# Designing an antibody against a Streptomyces DUF3060 protein

Our target is the DUF3060 domain-containing protein from Streptomyces tanashiensis.

Target sequence: MAVDASRLTHTCAAADSVKVTAESAKVTLLGACASVVVEGLNNRLWVTATKVLEFTLFSEDNVAFCRSFPDDVTVMGLRNLPIACRER

Starting antibody Fv, numbered sequentially along each chain: VH: QVQLVESGGGVVRPGRSLRLSCAASGFTLSNSRMNWVRQAPGKGLEWVAYINFRGTRIYYRDSVKGRFTISRDDSKNTLYLQMNSLRTEDTAVYYCARDEPTKDSSGNYYYHIAVWGLGTTVTVSS VL: DIVMTQSPLSLSVTPGEPASISCRSSQSVLLYNVVNYLDWYLQKPGHSPQLLIYLVSNRASGVPDRFSGSGSGTEYTLKISRVEAEDVGVYYCMQTLKYPYTFGQGTKLEIK

Predicted structure:
Amino acid sequence: MAVDASRLTHTCAAADSVKVTAESAKVTLLGACASVVVEGLNNRLWVTATKVLEFTLFSEDNVAFCRSFPDDVTVMGLRNLPIACRER
Amino acid sequence: QVQLVESGGGVVRPGRSLRLSCAASGFTLSNSRMNWVRQAPGKGLEWVAYINFRGTRIYYRDSVKGRFTISRDDSKNTLYLQMNSLRTEDTAVYYCARDEPTKDSSGNYYYHIAVWGLGTTVTVSS
Amino acid sequence: DIVMTQSPLSLSVTPGEPASISCRSSQSVLLYNVVNYLDWYLQKPGHSPQLLIYLVSNRASGVPDRFSGSGSGTEYTLKISRVEAEDVGVYYCMQTLKYPYTFGQGTKLEIK
Repeated sequence: MAVDASRLTHTCAAADSVKVTAESAKVTLLGACASVVVEGLNNRLWVTATKVLEFTLFSEDNVAFCRSFPDDVTVMGLRNLPIACRER
Repeated sequence: QVQLVESGGGVVRPGRSLRLSCAASGFTLSNSRMNWVRQAPGKGLEWVAYINFRGTRIYYRDSVKGRFTISRDDSKNTLYLQMNSLRTEDTAVYYCARDEPTKDSSGNYYYHIAVWGLGTTVTVSS
Repeated sequence: DIVMTQSPLSLSVTPGEPASISCRSSQSVLLYNVVNYLDWYLQKPGHSPQLLIYLVSNRASGVPDRFSGSGSGTEYTLKISRVEAEDVGVYYCMQTLKYPYTFGQGTKLEIK
């Protein structure tokens, strides 16, 4: 678990499922993921592509910026925000 | 049927300690984000502390940080506020309060303080 | 800390007439131009506070449609289209964007 803000970069393969449990991290996801699940605290995510984007019930204060729209977006937890992740 | 009942208030001198309890019924505390909010006599509401589901994220207002400790015992369905080094300005009715989920117009879930206890009175005086 | 400032601090309203309460924040409570973290509470005399409006404009369960909220950024308004006797109490705005959460000073609503 990161103590301070950290910067992580991961390049997804098409079958990759990514779970973000960090605190105060800046996470860049390149390529197309099968799923991105956020359960951490105060993270900022830049997501190139994913089929599923989920903020779990336990996640708080996370923001995700999408470059393309996921097929499914679920936002639970406290103060989680997907930006440019939905057409509507 | 969802209910929060605080206890442990009383009259104490400055510098002493009190432990407030908040008994939850009609829901499981382990599924709840919890807060303490206080109100000094004749004054407005003042948020005091927050604890998340698992106790891994805890926040306090600055004036109580280092003196107060919020904790939860999910096996007893009870929230606590340990108040040390009490000061006269801590005199208030103390409410425990539960966040409840709602959806905004975009379908995102949010939490907001919605279930309030009855309050317990803490008086700190010489 | 984000300071929340309400005006007026006291209102005296004839039954059936409208009322308006404003709330100003010292910093924007609008996150990324998307969500305003601003809630409204009512504390009736002798009672615990109750949630009225969440996220600026959404009525909590059981809140009559004569209550409405609006605003963005640093300025927010609660309106009551026709005040009734049961609306008496102290109204608070609260921001939930940043810890510590902070309330306005309260607006006491009375009936003339």

Every structure and outcome we discuss is a computer prediction, with nothing measured at the bench.

## 1. Heavy-chain Asp99 to Leu

We begin in CDR-H3, where heavy-chain Asp99 to Leu is predicted to strengthen binding. The aspartate has no lasting partner on the target, whereas leucine rests against target Leu78. Pairing two hydrophobic side chains probably explains the gain, even though light-chain Tyr101 stops packing against target Arg79. This variant becomes the incumbent, the design we build on and compare against.

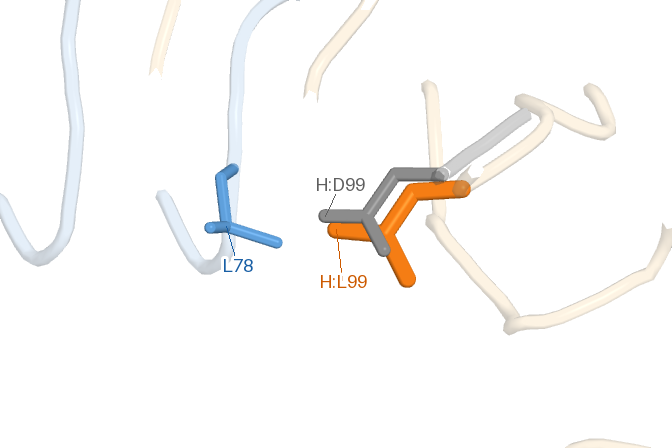
Heavy-chain Asp99 to Leu, with the old side chain in gray, the new one in orange and target Leu78 in blue. In every panel, a dashed line is a polar contact in that particular model; some don't hold up in repeat predictions, and the text doesn't count them.

## 2. Heavy-chain Asn31 to Leu

In CDR-H1, heavy-chain Asn31 to Leu leaves predicted binding about the same. Neither residue holds a contact with the target, so the added hydrophobic surface apparently goes unused. We keep Asn31.

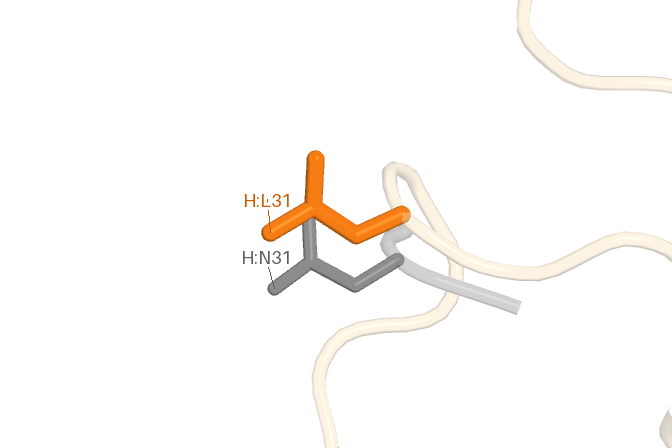
Heavy-chain Asn31 to Leu, with no target residue near enough to draw.

## 3. Heavy-chain Ser106 to Ile and Tyr111 to Leu

Two CDR-H3 mutations, heavy-chain Ser106 to Ile and Tyr111 to Leu, together come out behind in the prediction. Ser106 lies against target Arg86 and hydrogen-bonds to it through its own backbone; isoleucine only grazes target Arg86 and Arg88. Leu111 keeps the tyrosine's contacts with target Gly77 and Leu78. The looser hold on Arg86 may matter, but so may the missing ring. The incumbent stays.

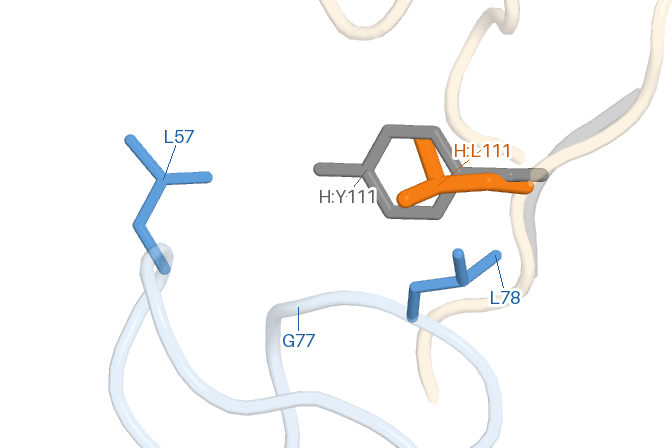
Heavy-chain Tyr111 to Leu, with target Leu57, Gly77 and Leu78.

## 4. Light-chain Val34 to Lys

Over in CDR-L1, light-chain Val34 to Lys is predicted to be harmless, with no real gain. Both side chains touch target Leu81, so the hydrocarbon stretch of lysine can presumably stand in for valine. Val34 remains.

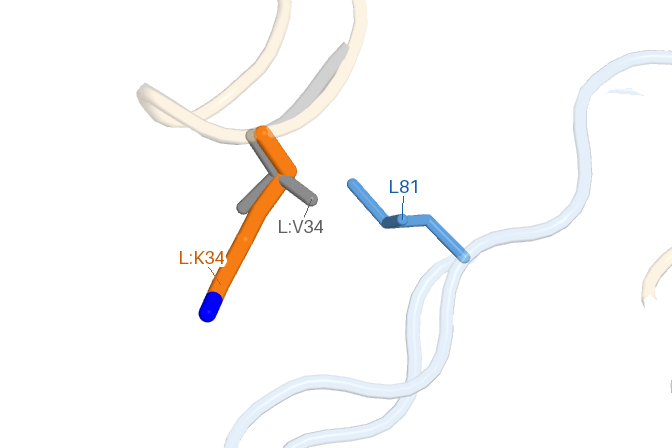
Light-chain Val34 to Lys beside target Leu81.

## 5. Heavy-chain Phe53 to Pro

With heavy-chain Phe53 to Pro, in CDR-H2, predicted binding is stronger. Phenylalanine covers target Leu57 and Phe58, while proline reaches only Phe58. But consider the neighbours: heavy-chain Asn31 now meets target Leu57, and heavy-chain Arg54 forms a salt bridge with target Glu39. A smaller residue may let these loops settle better, outweighing the contact that heavy-chain Leu99 loses with target Leu78. We carry Pro53 forward.

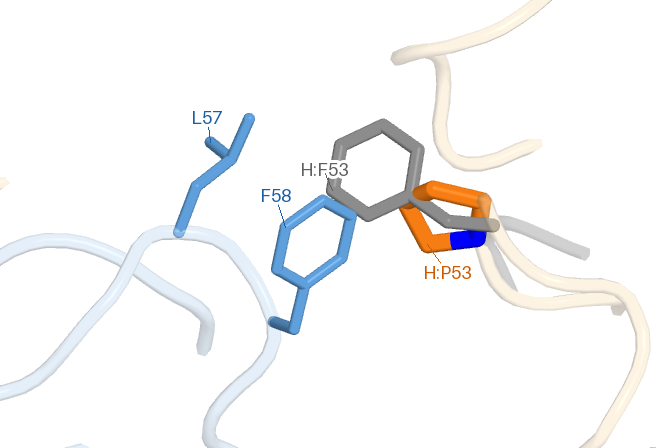
Heavy-chain Phe53 to Pro, with target Leu57 and Phe58.

## 6. Heavy-chain Tyr109 to Ser

Back in CDR-H3, heavy-chain Tyr109 to Ser makes little difference to predicted binding. Both residues touch target Met76 and share a backbone-to-backbone hydrogen bond with target Val75, and serine adds another bond to that backbone. Main-chain pairing needs no aromatic ring, which may explain the tolerance. The incumbent keeps Tyr109.

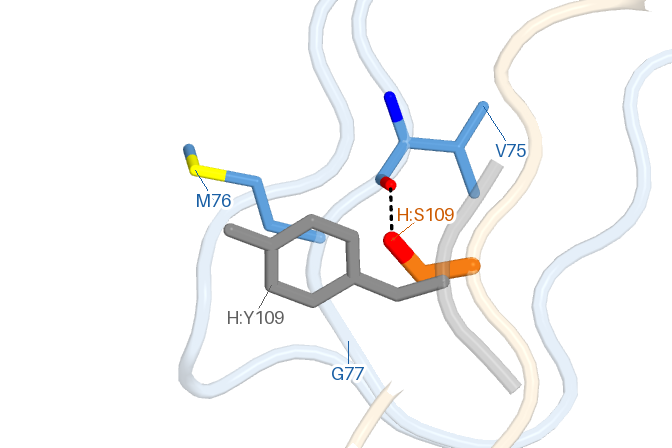
Heavy-chain Tyr109 to Ser, with target Val75, Met76 and Gly77.

## 7. Heavy-chain Ser106 to Tyr

In the same loop, heavy-chain Ser106 to Tyr is expected neither to help nor to hurt. The backbone hydrogen bond to target Arg86 disappears, but tyrosine lies against target Arg86 and Arg88 and bonds to the backbone of Arg88. It looks like an even trade, and we stay with serine.

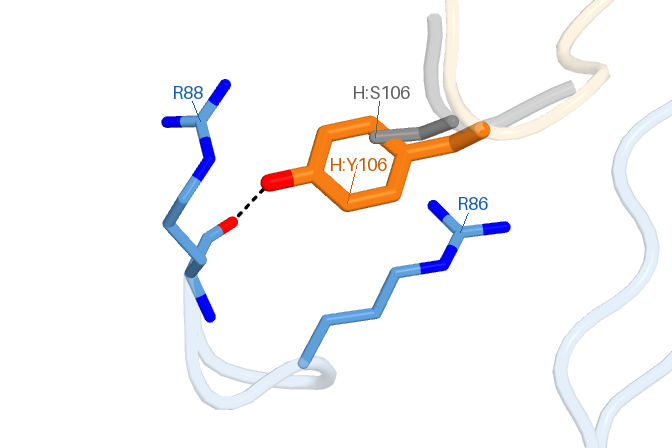
Heavy-chain Ser106 to Tyr, with target Arg86 and Arg88.

## 8. Heavy-chain Arg57 to Lys

Heavy-chain Arg57 to Lys, in CDR-H2, comes out level in the prediction. In this incumbent, the arginine simply leans on target Leu41. Lysine keeps that contact and the positive charge, and adds a salt bridge to target Glu23 that brings no evident benefit. Arg57 stays.

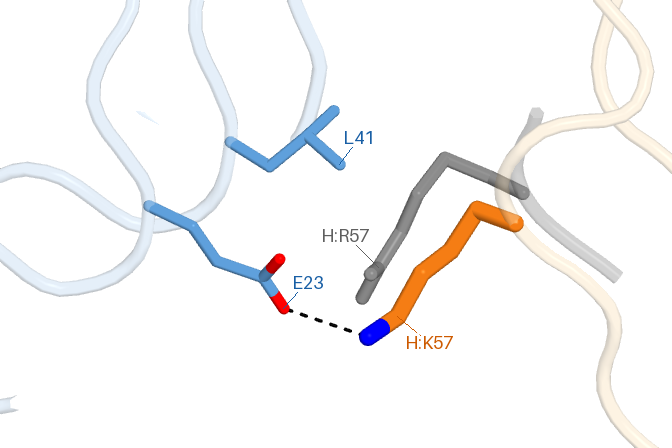
Heavy-chain Arg57 to Lys, with target Glu23 and Leu41.

## 9. Heavy-chain Ser106 to Tyr and Asn108 to Tyr

Now heavy-chain Ser106 to Tyr returns alongside Asn108 to Tyr, and this CDR-H3 pair comes out ahead in the prediction. Asn108 touches target Val75 and hydrogen-bonds to target Arg86. Tyr108 does both while also spreading over target Val73, Pro82 and Arg86. Position 106 stays against Arg86 but loses its backbone bond, and heavy-chain Tyr111 gains a hydrogen bond to the backbone of target Met76.

Since Tyr106 alone is neutral, Tyr108 is the likely driver, with a ring suited to this largely hydrophobic patch, although the two may cooperate. Both join the incumbent.

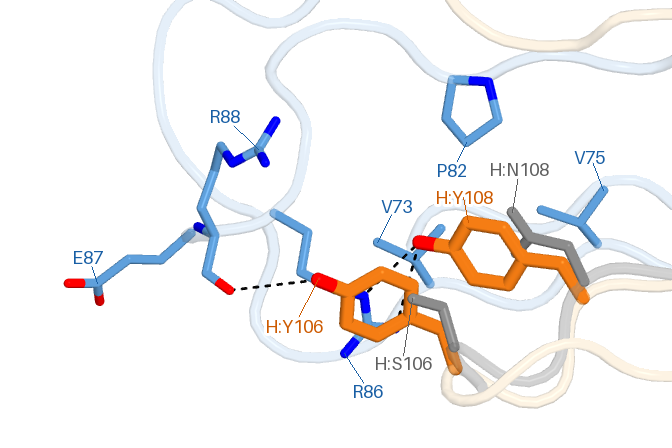
Heavy-chain Asn108 to Tyr and Ser106 to Tyr, with target Val73, Val75, Pro82, Arg86, Glu87 and Arg88.

## 10. Light-chain Tyr101 to Arg

In CDR-L3, light-chain Tyr101 to Arg is predicted to weaken binding. A hydrogen bond to target Arg79 gives way to two positive charges side by side, so repulsion is a plausible cause. Heavy-chain Arg57 also stops packing against target Glu60, and heavy-chain Tyr111 loses its bond to target Met76. We retain Tyr101.

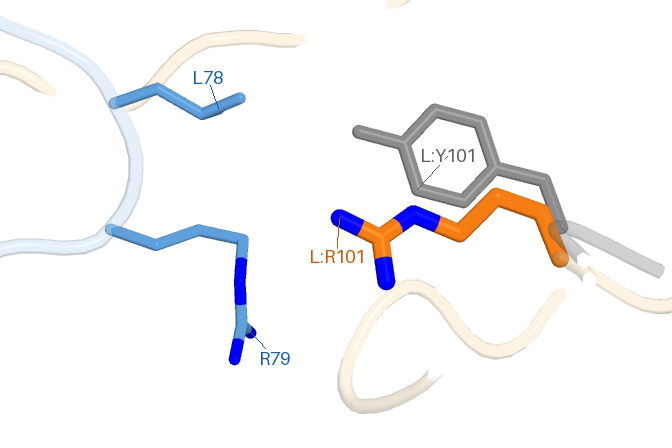
Light-chain Tyr101 to Arg, with target Leu78 and Arg79.

## 11. Heavy-chain Pro53 to Ile and light-chain Thr96 to Pro

Heavy-chain Pro53 to Ile, combined with light-chain Thr96 to Pro in CDR-L3, is expected to help. Isoleucine spans target Leu57 and Phe58, where proline meets only Phe58. Light-chain Pro96 preserves threonine's backbone hydrogen bond to target Arg79. Meanwhile, heavy-chain Arg33 gains a bond to the backbone of target Ser59, and heavy-chain Asn31 leaves target Leu57.

Isoleucine may cover this hydrophobic pair without phenylalanine's bulk, or proline may stiffen CDR-L3; we cannot separate their effects. Both go forward.

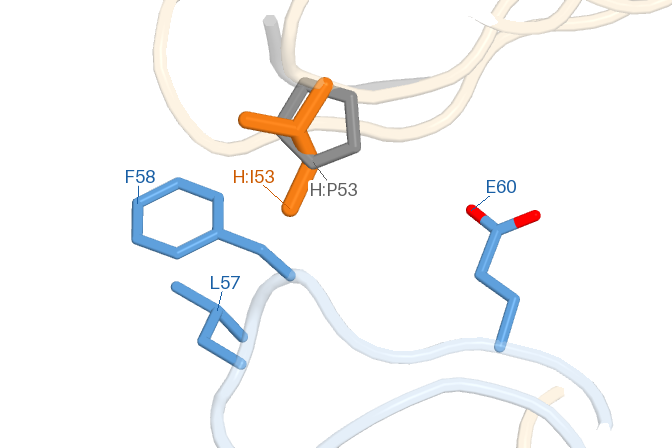
Heavy-chain Pro53 to Ile, with target Leu57, Phe58 and Glu60.

## 12. Heavy-chain Tyr109 to Lys

With heavy-chain Tyr109 to Lys, predicted binding is weaker. The backbone pairing with target Val75 and the contact with target Met76 both survive, so this position's own contacts offer no explanation. Next door, however, heavy-chain Tyr108 loses its hydrogen bond to target Arg86. Because serine is tolerated at 109, lysine's charge or its effect on the loop is a likelier cause than the missing ring. The incumbent holds.

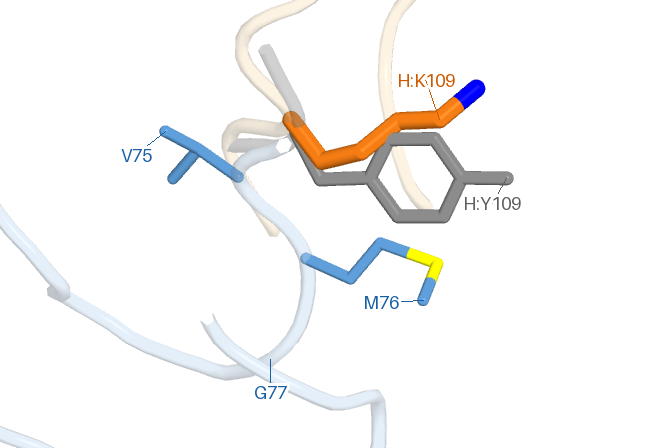
Heavy-chain Tyr109 to Lys, with target Val75, Met76 and Gly77.

## 13. Heavy-chain Arg54 to Tyr and Tyr111 to Lys

Together, heavy-chain Arg54 to Tyr and Tyr111 to Lys come out far behind in the prediction. Tyr54 still touches target Phe58 but cannot form the salt bridge to target Glu39. Lys111 keeps only target Gly77, giving up Leu78 and the bond to the Met76 backbone. Heavy-chain Arg33 also loses its bond to target Ser59.

New contacts elsewhere, with target Val75, Leu81 and Ile83, evidently fail to compensate. Either mutation could account for much of the damage, and we take neither.

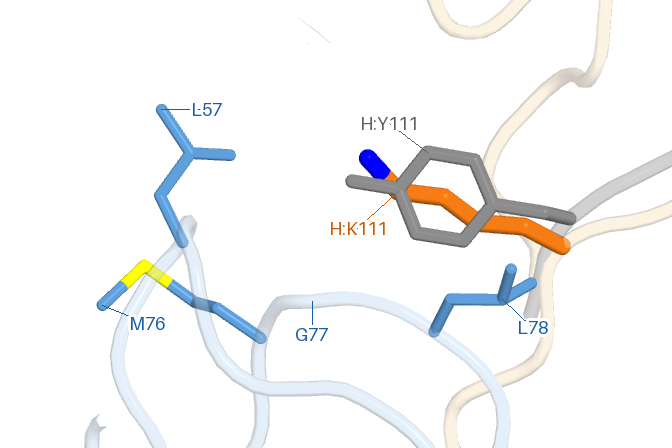
Heavy-chain Tyr111 to Lys, with target Leu57, Met76, Gly77 and Leu78.

## 14. Heavy-chain Arg57 to Met and light-chain Leu31 to Met

Heavy-chain Arg57 to Met with light-chain Leu31 to Met, in CDR-L1, is predicted to be harmful. In the current incumbent, Arg57 forms salt bridges with target Glu60 and Asp61, despite sitting near the positive target Arg79. Methionine retains only the contact with target Leu41, and heavy-chain Arg33 again loses its bond to target Ser59. Light-chain position 31 touches target Leu81 either way. The lost salt bridges are the natural suspect, though neither mutation is tested alone. We keep the incumbent.

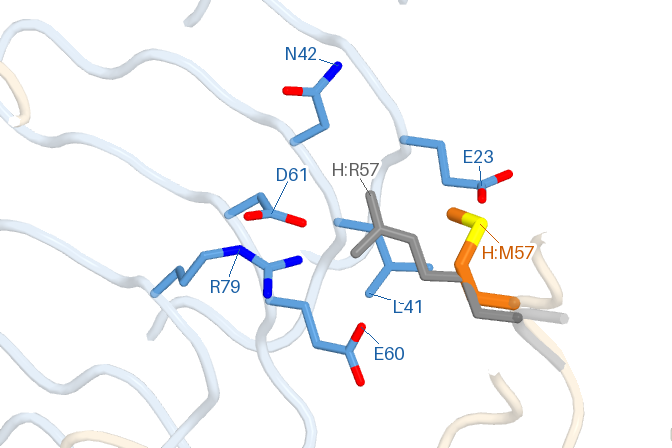
Heavy-chain Arg57 to Met, with target Glu23, Leu41, Asn42, Glu60, Asp61 and Arg79.

## 15. Heavy-chain Tyr106 to Ser and light-chain Leu97 to Lys

Heavy-chain Tyr106 to Ser plus light-chain Leu97 to Lys, in CDR-L3, is expected to hurt. Serine exchanges packing against target Arg86 for a backbone hydrogen bond to it. Leu97 bonds through its backbone to target Arg79, whereas lysine merely brushes that residue. Serine and tyrosine at 106 are level in an earlier background, so suspicion falls on placing lysine near an arginine, but this pair cannot prove it. Neither mutation is kept.

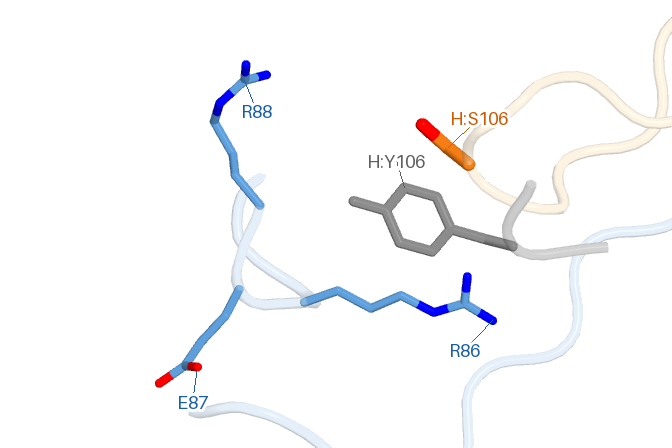
Heavy-chain Tyr106 to Ser, with target Arg86, Glu87 and Arg88.

## What this target wants from a binder

Our best design is variant 11, with a confidently modelled interface and far stronger predicted binding than the start. It carries heavy-chain Phe53 to Ile, Asp99 to Leu, Ser106 to Tyr and Asn108 to Tyr, plus light-chain Thr96 to Pro.

Its sequence: VH: QVQLVESGGGVVRPGRSLRLSCAASGFTLSNSRMNWVRQAPGKGLEWVAYINIRGTRIYYRDSVKGRFTISRDDSKNTLYLQMNSLRTEDTAVYYCARLEPTKDSYGYYYYHIAVWGLGTTVTVSS VL: DIVMTQSPLSLSVTPGEPASISCRSSQSVLLYNVVNYLDWYLQKPGHSPQLLIYLVSNRASGVPDRFSGSGSGTEYTLKISRVEAEDVGVYYCMQPLKYPYTFGQGTKLEIK

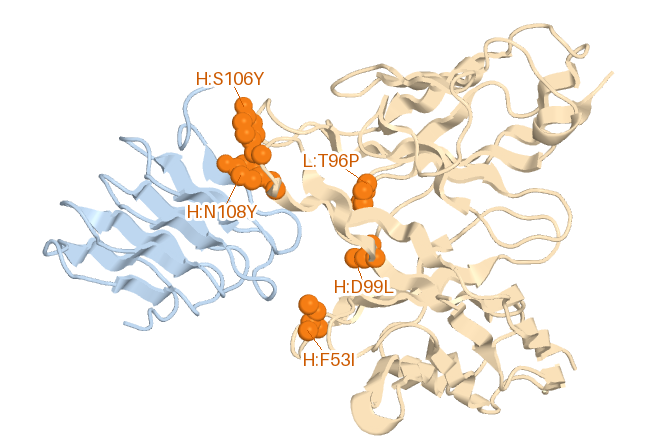
The whole final complex, with the target in pale blue, the antibody in pale orange and side chains that differ from the start as orange spheres.

So what do the predictions favor? First, they favor covering the target's hydrophobic patches. On the heavy chain, that means leucine at 99 against target Leu78, a compact nonpolar residue at 53 against target Leu57 and Phe58, and tyrosine at 108 over target Val73, Val75 and Pro82. Heavy-chain Tyr111 seems worth keeping beside target Gly77 and Leu78, while position 109 pairs through its backbone and accepts tyrosine or serine. Light-chain Tyr32, never varied, covers target Val63, Phe65, Leu81 and Ile83.

Second, they favor positive side chains opposite the target's acids: heavy-chain Arg54 at Glu39, Arg33 at Glu60, and Arg57 at Glu60 and Asp61, with lysine tolerated at 57 in an earlier background. Target Arg79, by contrast, is held by neutral hydrogen-bond partners, namely light-chain Tyr99, Tyr101 and the backbone at 96 and 97.

Finally, the predictions argue against added positive charge at light-chain 101 or heavy-chain 109. Less certainly, since these mutations come in pairs, they also disfavor lysine at light-chain 97 or heavy-chain 111, and removing the charge at heavy-chain 54 or 57.